# Mutating a minibinder against a DUF4259 protein

The target was a DUF4259 domain-containing protein from Acaryochloris, possibly just one domain of the full protein. Its binding site consisted mostly of loops, with a few helical positions, and mixed acidic side chains with aromatic ones.

Target sequence: MGAWGYGNFENDDAMDWVADLEGYSDDGMIIDTLNTIIDQADDYPEAPECSGAVVAAEAVAALLGEPHEDCPDEIDAWVEERTSPSATLVAKARQAVEVIMSNSELKDLWQESEDFEAWQSSLEDLLTRLPY

Starting minibinder, 70 residues: RRLSEEERAELYRRLMDALLRGDYATFYAVLYRYGDDRTARLVDRMRARGPIPEGQARWLVRRFLRRLAA

Here is the predicted structure of the unmutated complex.
Amino acid sequence: MGAWGYGNFENDDAMDWVADLEGYSDDGMIIDTLNTIIDQADDYPEAPECSGAVVAAEAVAALLGEPHEDCPDEIDAWVEERTSPSATLVAKARQAVEVIMSNSELKDLWQESEDFEAWQSSLEDLLTRLPY
Amino acid sequence: RRLSEEERAELYRRLMDALLRGDYATFYAVLYRYGDDRTARLVDRMRARGPIPEGQARWLVRRFLRRLAA
Repeated sequence: MGAWGYGNFENDDAMDWVADLEGYSDDGMIIDTLNTIIDQADDYPEAPECSGAVVAAEAVAALLGEPHEDCPDEIDAWVEERTSPSATLVAKARQAVEVIMSNSELKDLWQESEDFEAWQSSLEDLLTRLPY
Repeated sequence: RRLSEEERAELYRRLMDALLRGDYATFYAVLYRYGDDRTARLVDRMRARGPIPEGQARWLVRRFLRRLAA
């Protein structure tokens, strides 16, 4: 895992996801990324896919007007010209994050570090910005 | 005092040039002047993994400048 911190954008997979978002004119990439985690919820989702899905959920929070303080400008720019996400998309974002926090390779990797609680807090903060 | 838009643009360019050349001494000197220990730790971790890719450098410098205004 290519990470320099526990924050939701502080890894290579997150930055790769952000770079790819520019190529999309709709929310298809966000939906596909979240569905990958949801569809694999019982199959131990792998860390790179989890890291991308966390950023996809952050993009949904940004669409709701609740961007993370450290949100990349690329996401802010992508969001600026778009409308609020559907309730279904928000529910997918919450569901994916909850899967990642409960049963995933990403969770298990962070659980072995001294930063586990900080990592959990980053995702709990994200959930507070994704209302039902 | 808050930095003007022009001062921010100049600082952005200077910091990006420093990071992309690997001139970490210049970058740390700026961080020290503003007392930003958190950003210094991020740079330490990022550069330990090799040269910092431009996209990550851009994220880092924009994050620093945004938090500097707060």

At the start, binder helices 3 and 4 faced target W4 and two acidic stretches, one around E10 and D12, the other from E69 to E74. Each mutant was made from, and compared with, the best design so far, called the template. All structures and binding effects here were computed, and none has been checked by experiment.

## 1. R38->I and L42->M

Combining R38->I with L42->M gave a far poorer predicted binder. On binder helix 3, R38 had formed a salt bridge with target E10, while L42 only grazed target W4 and E10. The mutant could not be placed reliably on the target. Losing the charge pair is a plausible cause, though the two mutations were not separated.

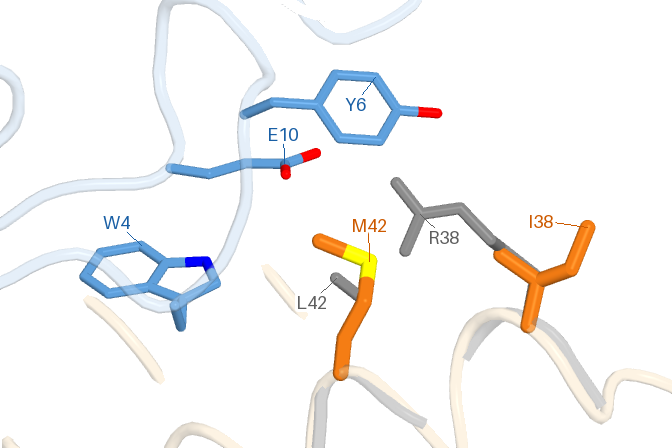
R38->I and L42->M overlaid on the template's pose near target W4, Y6 and E10, with old side chains gray, new ones orange and target residues blue. Each close-up shows one of several predicted models, with close polar atoms joined by dashes; the text counts only contacts that most of the models share.

## 2. R45->L and R67->Q

With R45->L and R67->Q, the modelled interaction got much weaker. R45 on binder helix 3 had rested against target W4 and hydrogen-bonded to its backbone, while R67 on helix 4 had formed salt bridges with target E69 and D70. No dependable binding arrangement emerged. Leucine's side chain cannot hydrogen-bond and glutamine has no charge, so either mutation may have contributed.

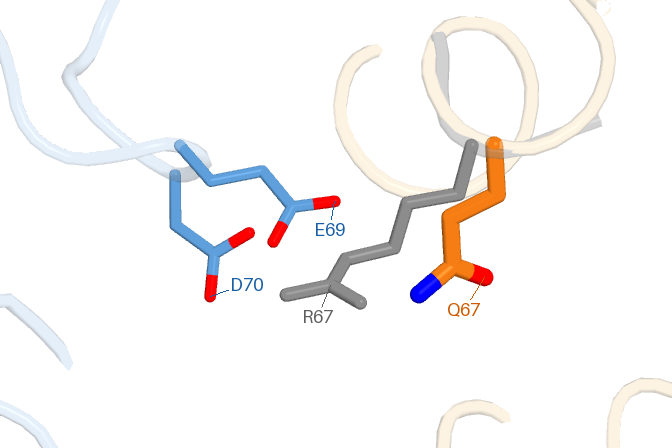
R67->Q overlaid on the template's pose, beside target E69 and D70.

## 3. R49->K and Q56->I

R49->K together with Q56->I was expected to reduce affinity. Binder R49 (helix 3) and Q56 (helix 4) had both touched target W4 and engaged target D12, through a salt bridge and a hydrogen bond respectively. The mutant's placement was uncertain, but a shorter lysine and a nonpolar isoleucine may have served D12 less well.

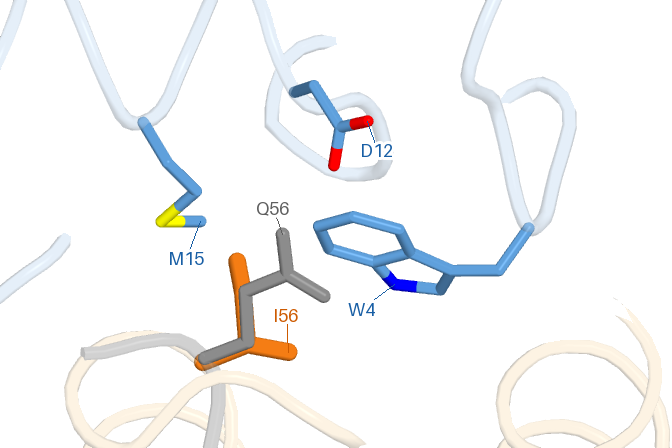
Q56->I superimposed on the template's pose, with target W4, D12 and M15.

## 4. R45->M and F64->A

The mutant carrying R45->M and F64->A was a better predicted binder and became the template. Binder M45 gave up arginine's hydrogen bond but still lay against target W4, and binder L42 now settled against W4 and E10. On helix 4, W59 gained contact with target D70, while the losses included the salt bridge from R66 to target D73.

Flexible, nonpolar methionine may fit the tryptophan ring well. Binder position 64 made no lasting target contact before or after, but it could have altered helix packing, so the credit belongs to the pair.

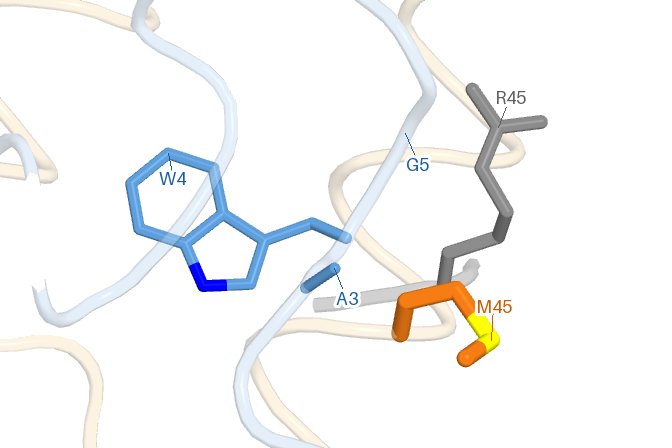
R45->M beside target A3, W4 and G5.

## 5. R1->P and L20->A

R1->P and L20->A strengthened the modelled interaction, and both were carried forward. Neither position, in the binder's opening loop and helix 1 respectively, consistently touched the target in either design. Elsewhere, binder R63 gained packing against target D70 and binder R67 a salt bridge with target E69, while other helix 4 contacts disappeared. These exchanges do not clearly explain the gain.

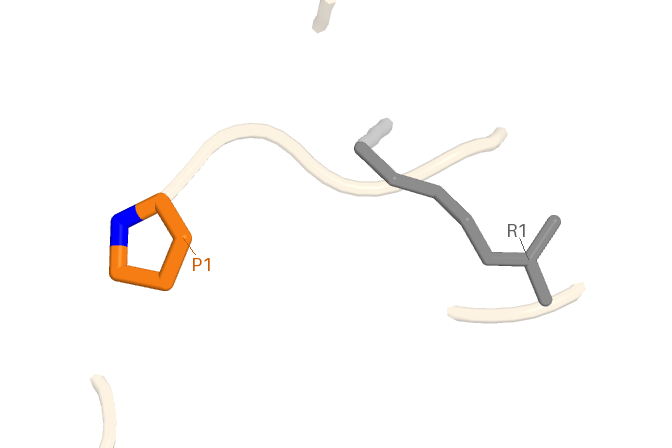
R1->P with the old binder laid onto the new pose, and no target residue near enough to draw.

## 6. M45->Y and R49->K

A large drop in affinity was predicted for M45->Y with R49->K. Binder Y45 lay against target G2 and W4 and hydrogen-bonded to D12, and K49 preserved the salt bridge to D12. However, binder Q56 lost its own hydrogen bond to D12, and binder W59 lost contact with W4. The bulky tyrosine may have made its contacts at its neighbours' expense, although the lysine could share the blame.

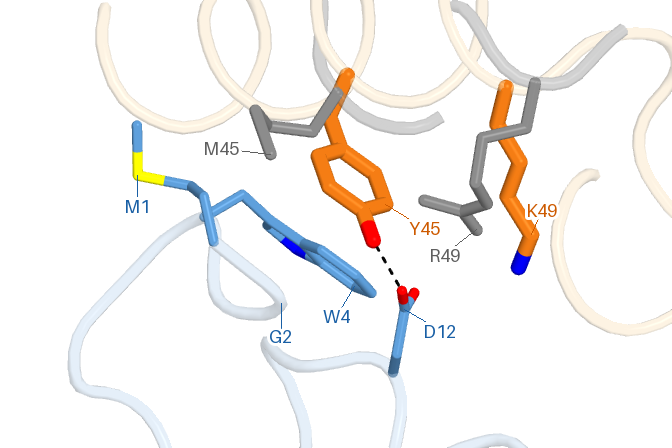
M45->Y and R49->K near target G2, W4 and D12, with the old binder laid onto the new pose.

## 7. M46->L

On its own, M46->L was expected to enhance affinity, and it joined the template. Both side chains at this helix 3 position pressed against target W4, and no contacts changed elsewhere, leaving no obvious explanation. Perhaps leucine, being branched and less flexible, fitted the ring more snugly or gave up less freedom on binding.

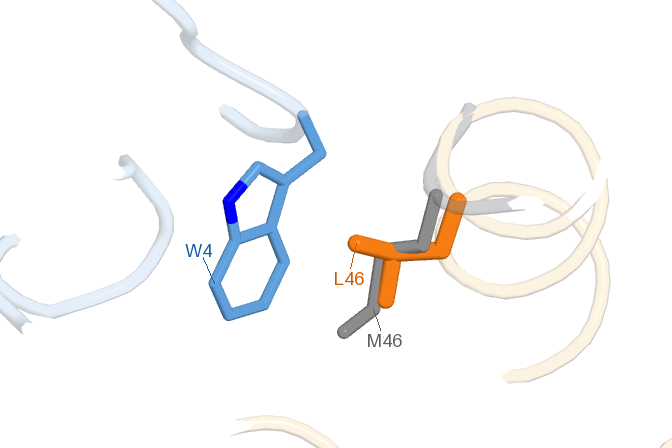
M46->L next to target W4.

## 8. L46->M and W59->Y

The modelled interaction became far weaker with L46->M and W59->Y. On binder helix 4, W59 had contacted target W4, F9, E10, M15, D70 and P72 and hydrogen-bonded to the D70 backbone. Tyrosine hydrogen-bonded to E10 instead and no longer reached M15 or P72, suggesting that its smaller ring underfilled the site. Binder M46 still touched W4, but it undid the previous gain, so both mutations probably mattered.

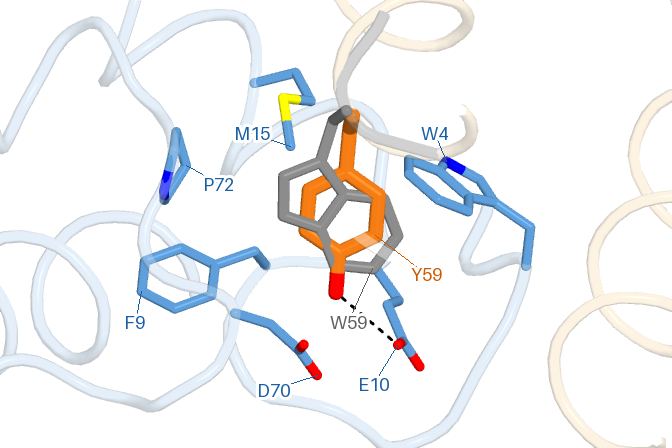
W59->Y among target W4, F9, E10, M15, D70 and P72.

## 9. A25->Y and M45->A

A25->Y plus M45->A made a poorer predicted binder. Position 25, on binder helix 2, had no stable target contact as either residue. A45 still touched target W4, and binder R66 gained contact with target D70. Alanine presumably covered less of the ring than methionine, though an indirect effect of the tyrosine cannot be excluded.

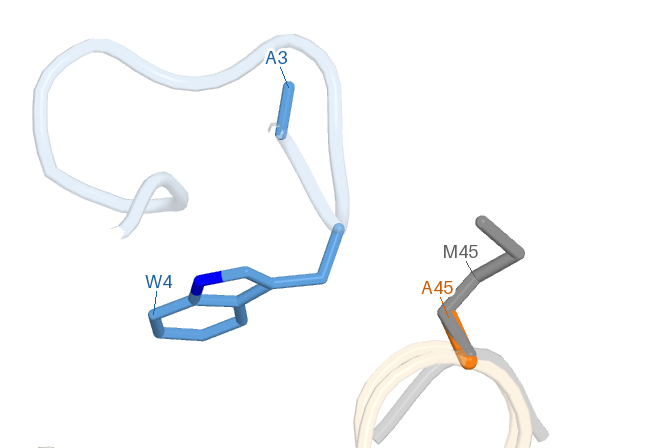
M45->A beside target A3 and W4.

## 10. R66->E

R66->E was expected to reduce affinity sharply. From binder helix 4, the arginine had lain along target E69, hydrogen-bonded to its backbone and formed a salt bridge with D70. The mutant had no well-defined position on the target. Reversing the charge probably replaced attraction to this acidic loop with repulsion.

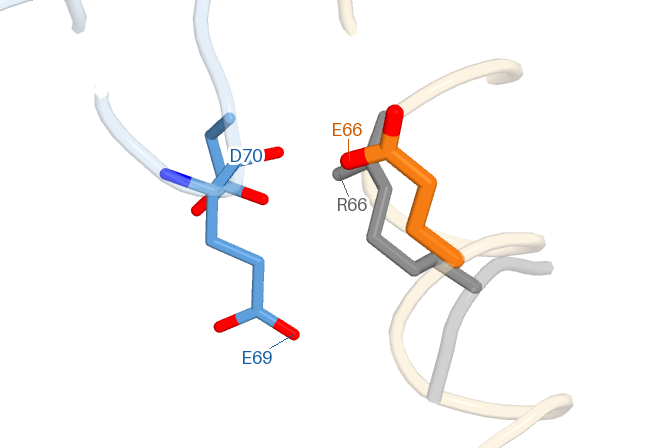
R66->E overlaid on the template's pose, near target E69 and D70.

## 11. R38->L and R62->Y

Pairing R38->L with R62->Y greatly weakened the modelled interaction. In the template, binder R38 packed against and hydrogen-bonded to target Y6 as well as pairing with E10, and R62 on helix 4 paired with target D73. The new contacts could not be assigned with confidence. Both mutations removed a positive charge facing an acid, which likely hurt, in unknown proportions.

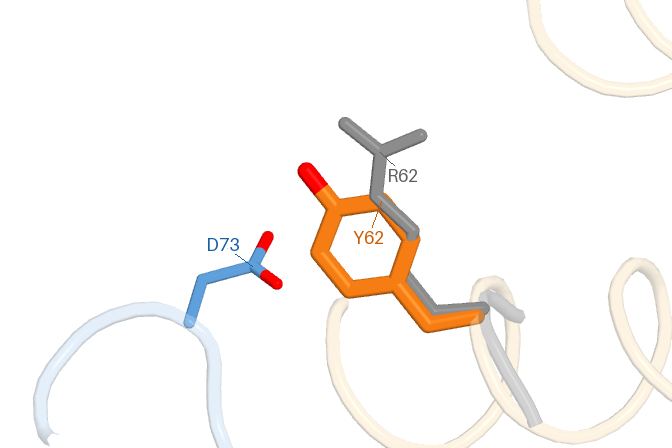
R62->Y superimposed on the template's pose, beside target D73.

## 12. R49->V and R58->H

The mutant with R49->V and R58->H was a much poorer predicted binder. Salt bridges had linked binder R49 to target D12 and binder R58, on helix 4, to target E74. Valine is short and nonpolar, and histidine is mostly uncharged at neutral pH. Neither would readily replace those links, which may be why no convincing complex emerged.

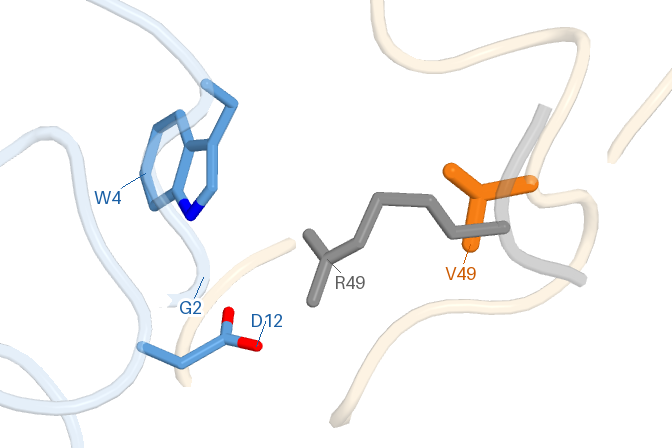
R49->V overlaid on the template's pose, with target G2, W4 and D12.

## 13. L42->E

After L42->E, predicted affinity fell steeply. The binder's leucine had nestled against target W4 and E10, whereas the mutant's binding geometry was unclear. Glutamate would bring a negative charge up to an aromatic ring and another glutamate, probably sacrificing nonpolar packing while adding repulsion.

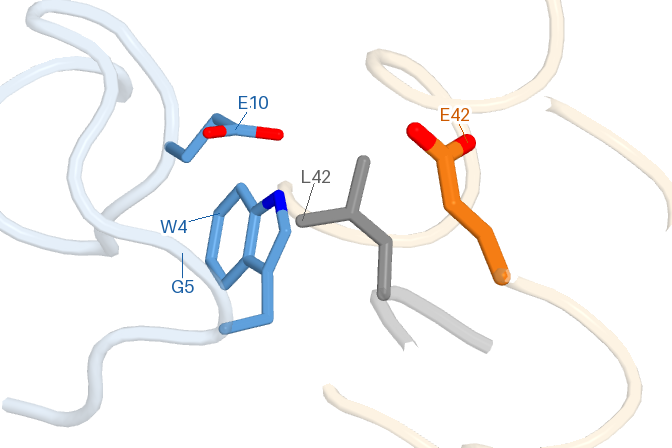
L42->E near target W4, G5 and E10.

## 14. W59->Y

W59->Y alone produced a far poorer predicted binder. With binder L46 retained, this mutant isolated the tyrosine from mutant 8, and this time no trustworthy placement was found. An aromatic ring was apparently not enough: spanning target W4, M15 and P72 while bonding to the D70 backbone may require tryptophan's fused rings and its NH group.

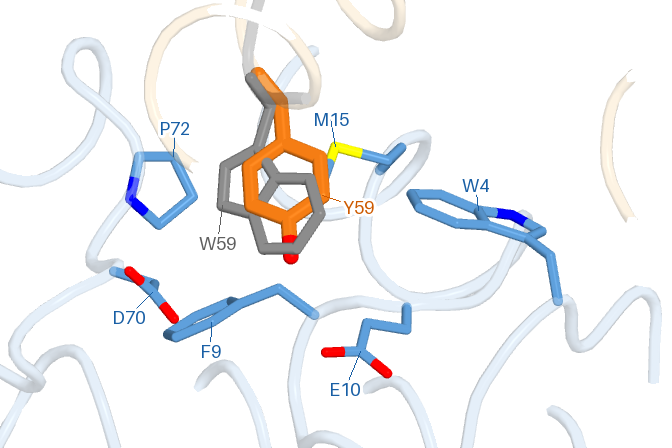
W59->Y overlaid on the template's pose, among target W4, F9, E10, M15, D70 and P72.

## 15. W59->L

With W59->L, the modelled interaction got much weaker. Where the binder would sit was left unresolved. Leucine is hydrophobic, but it lacks both tryptophan's broad face and a side-chain donor for the target D70 backbone. As with tyrosine, the result suggests that this position depends on size and shape, and perhaps on that hydrogen bond.

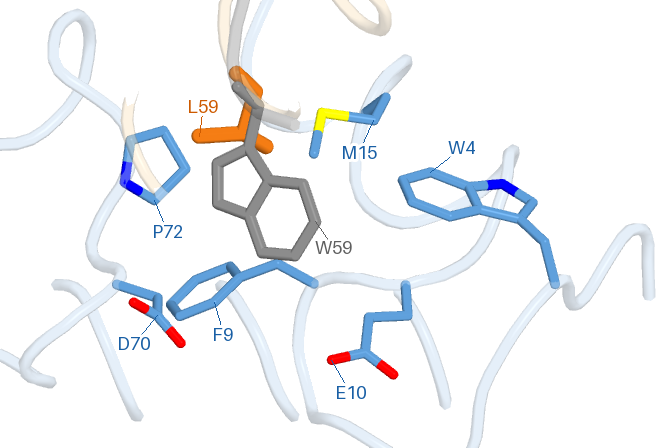
W59->L superimposed on the template's pose, among target W4, F9, E10, M15, D70 and P72.

## 16. R63->T

R63->T was expected to reduce affinity greatly. R63, on binder helix 4, had leaned against target D70 and formed a salt bridge with it. The mutant yielded no reliable complex to inspect, but short, neutral threonine probably could neither reach the aspartate nor offset its charge. Threonine also tends to be less favourable in helices.

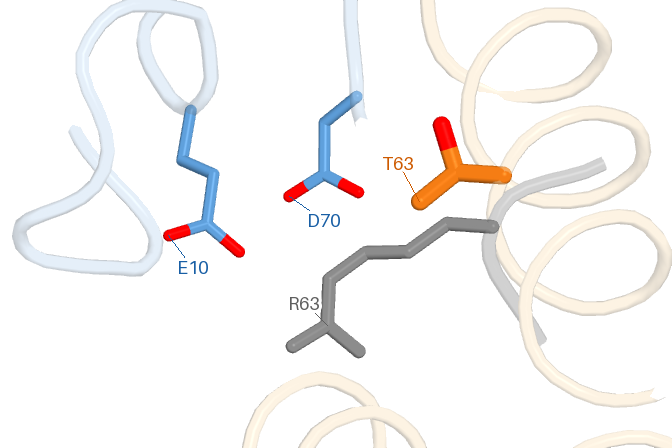
R63->T near target E10 and D70.

## The final design

The best design overall was mutant 7, a far better predicted binder than the start. It carried R1->P, L20->A, R45->M, M46->L and F64->A, and its interface was modelled with confidence.

Final sequence: PRLSEEERAELYRRLMDALARGDYATFYAVLYRYGDDRTARLVDMLRARGPIPEGQARWLVRRALRRLAA

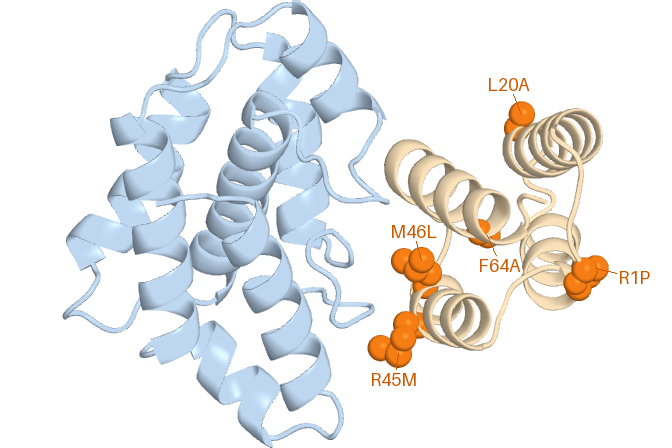
The whole final complex, with the target pale blue, the binder pale orange and side chains that differ from the start as orange spheres.

## What this target wants from a binder

The predictions favour nonpolar packing around target W4, supplied by binder L42, M45 and L46. Leucine outperformed methionine at 46 in a direct comparison. The case for M45 is less certain, because methionine, leucine, tyrosine and alanine each arrived there with a second mutation. At binder position 59, they favour tryptophan, which spanned the site from target W4 to P72 and bonded to the D70 backbone.

Around that core, the models favour long, positive side chains facing the target's acids: binder R38 for E10, R49 for D12 (joined by a hydrogen bond from Q56), R58 for E74, R62 for D73, and R63, R66 and R67 for the E69 and D70 loop. Among these, only R63 and R66 were mutated alone, so their support is the most direct.

The changes to avoid, on these predictions, are shrinking binder W59, placing an acid at 42 or 66, and trading the interface arginines for neutral residues.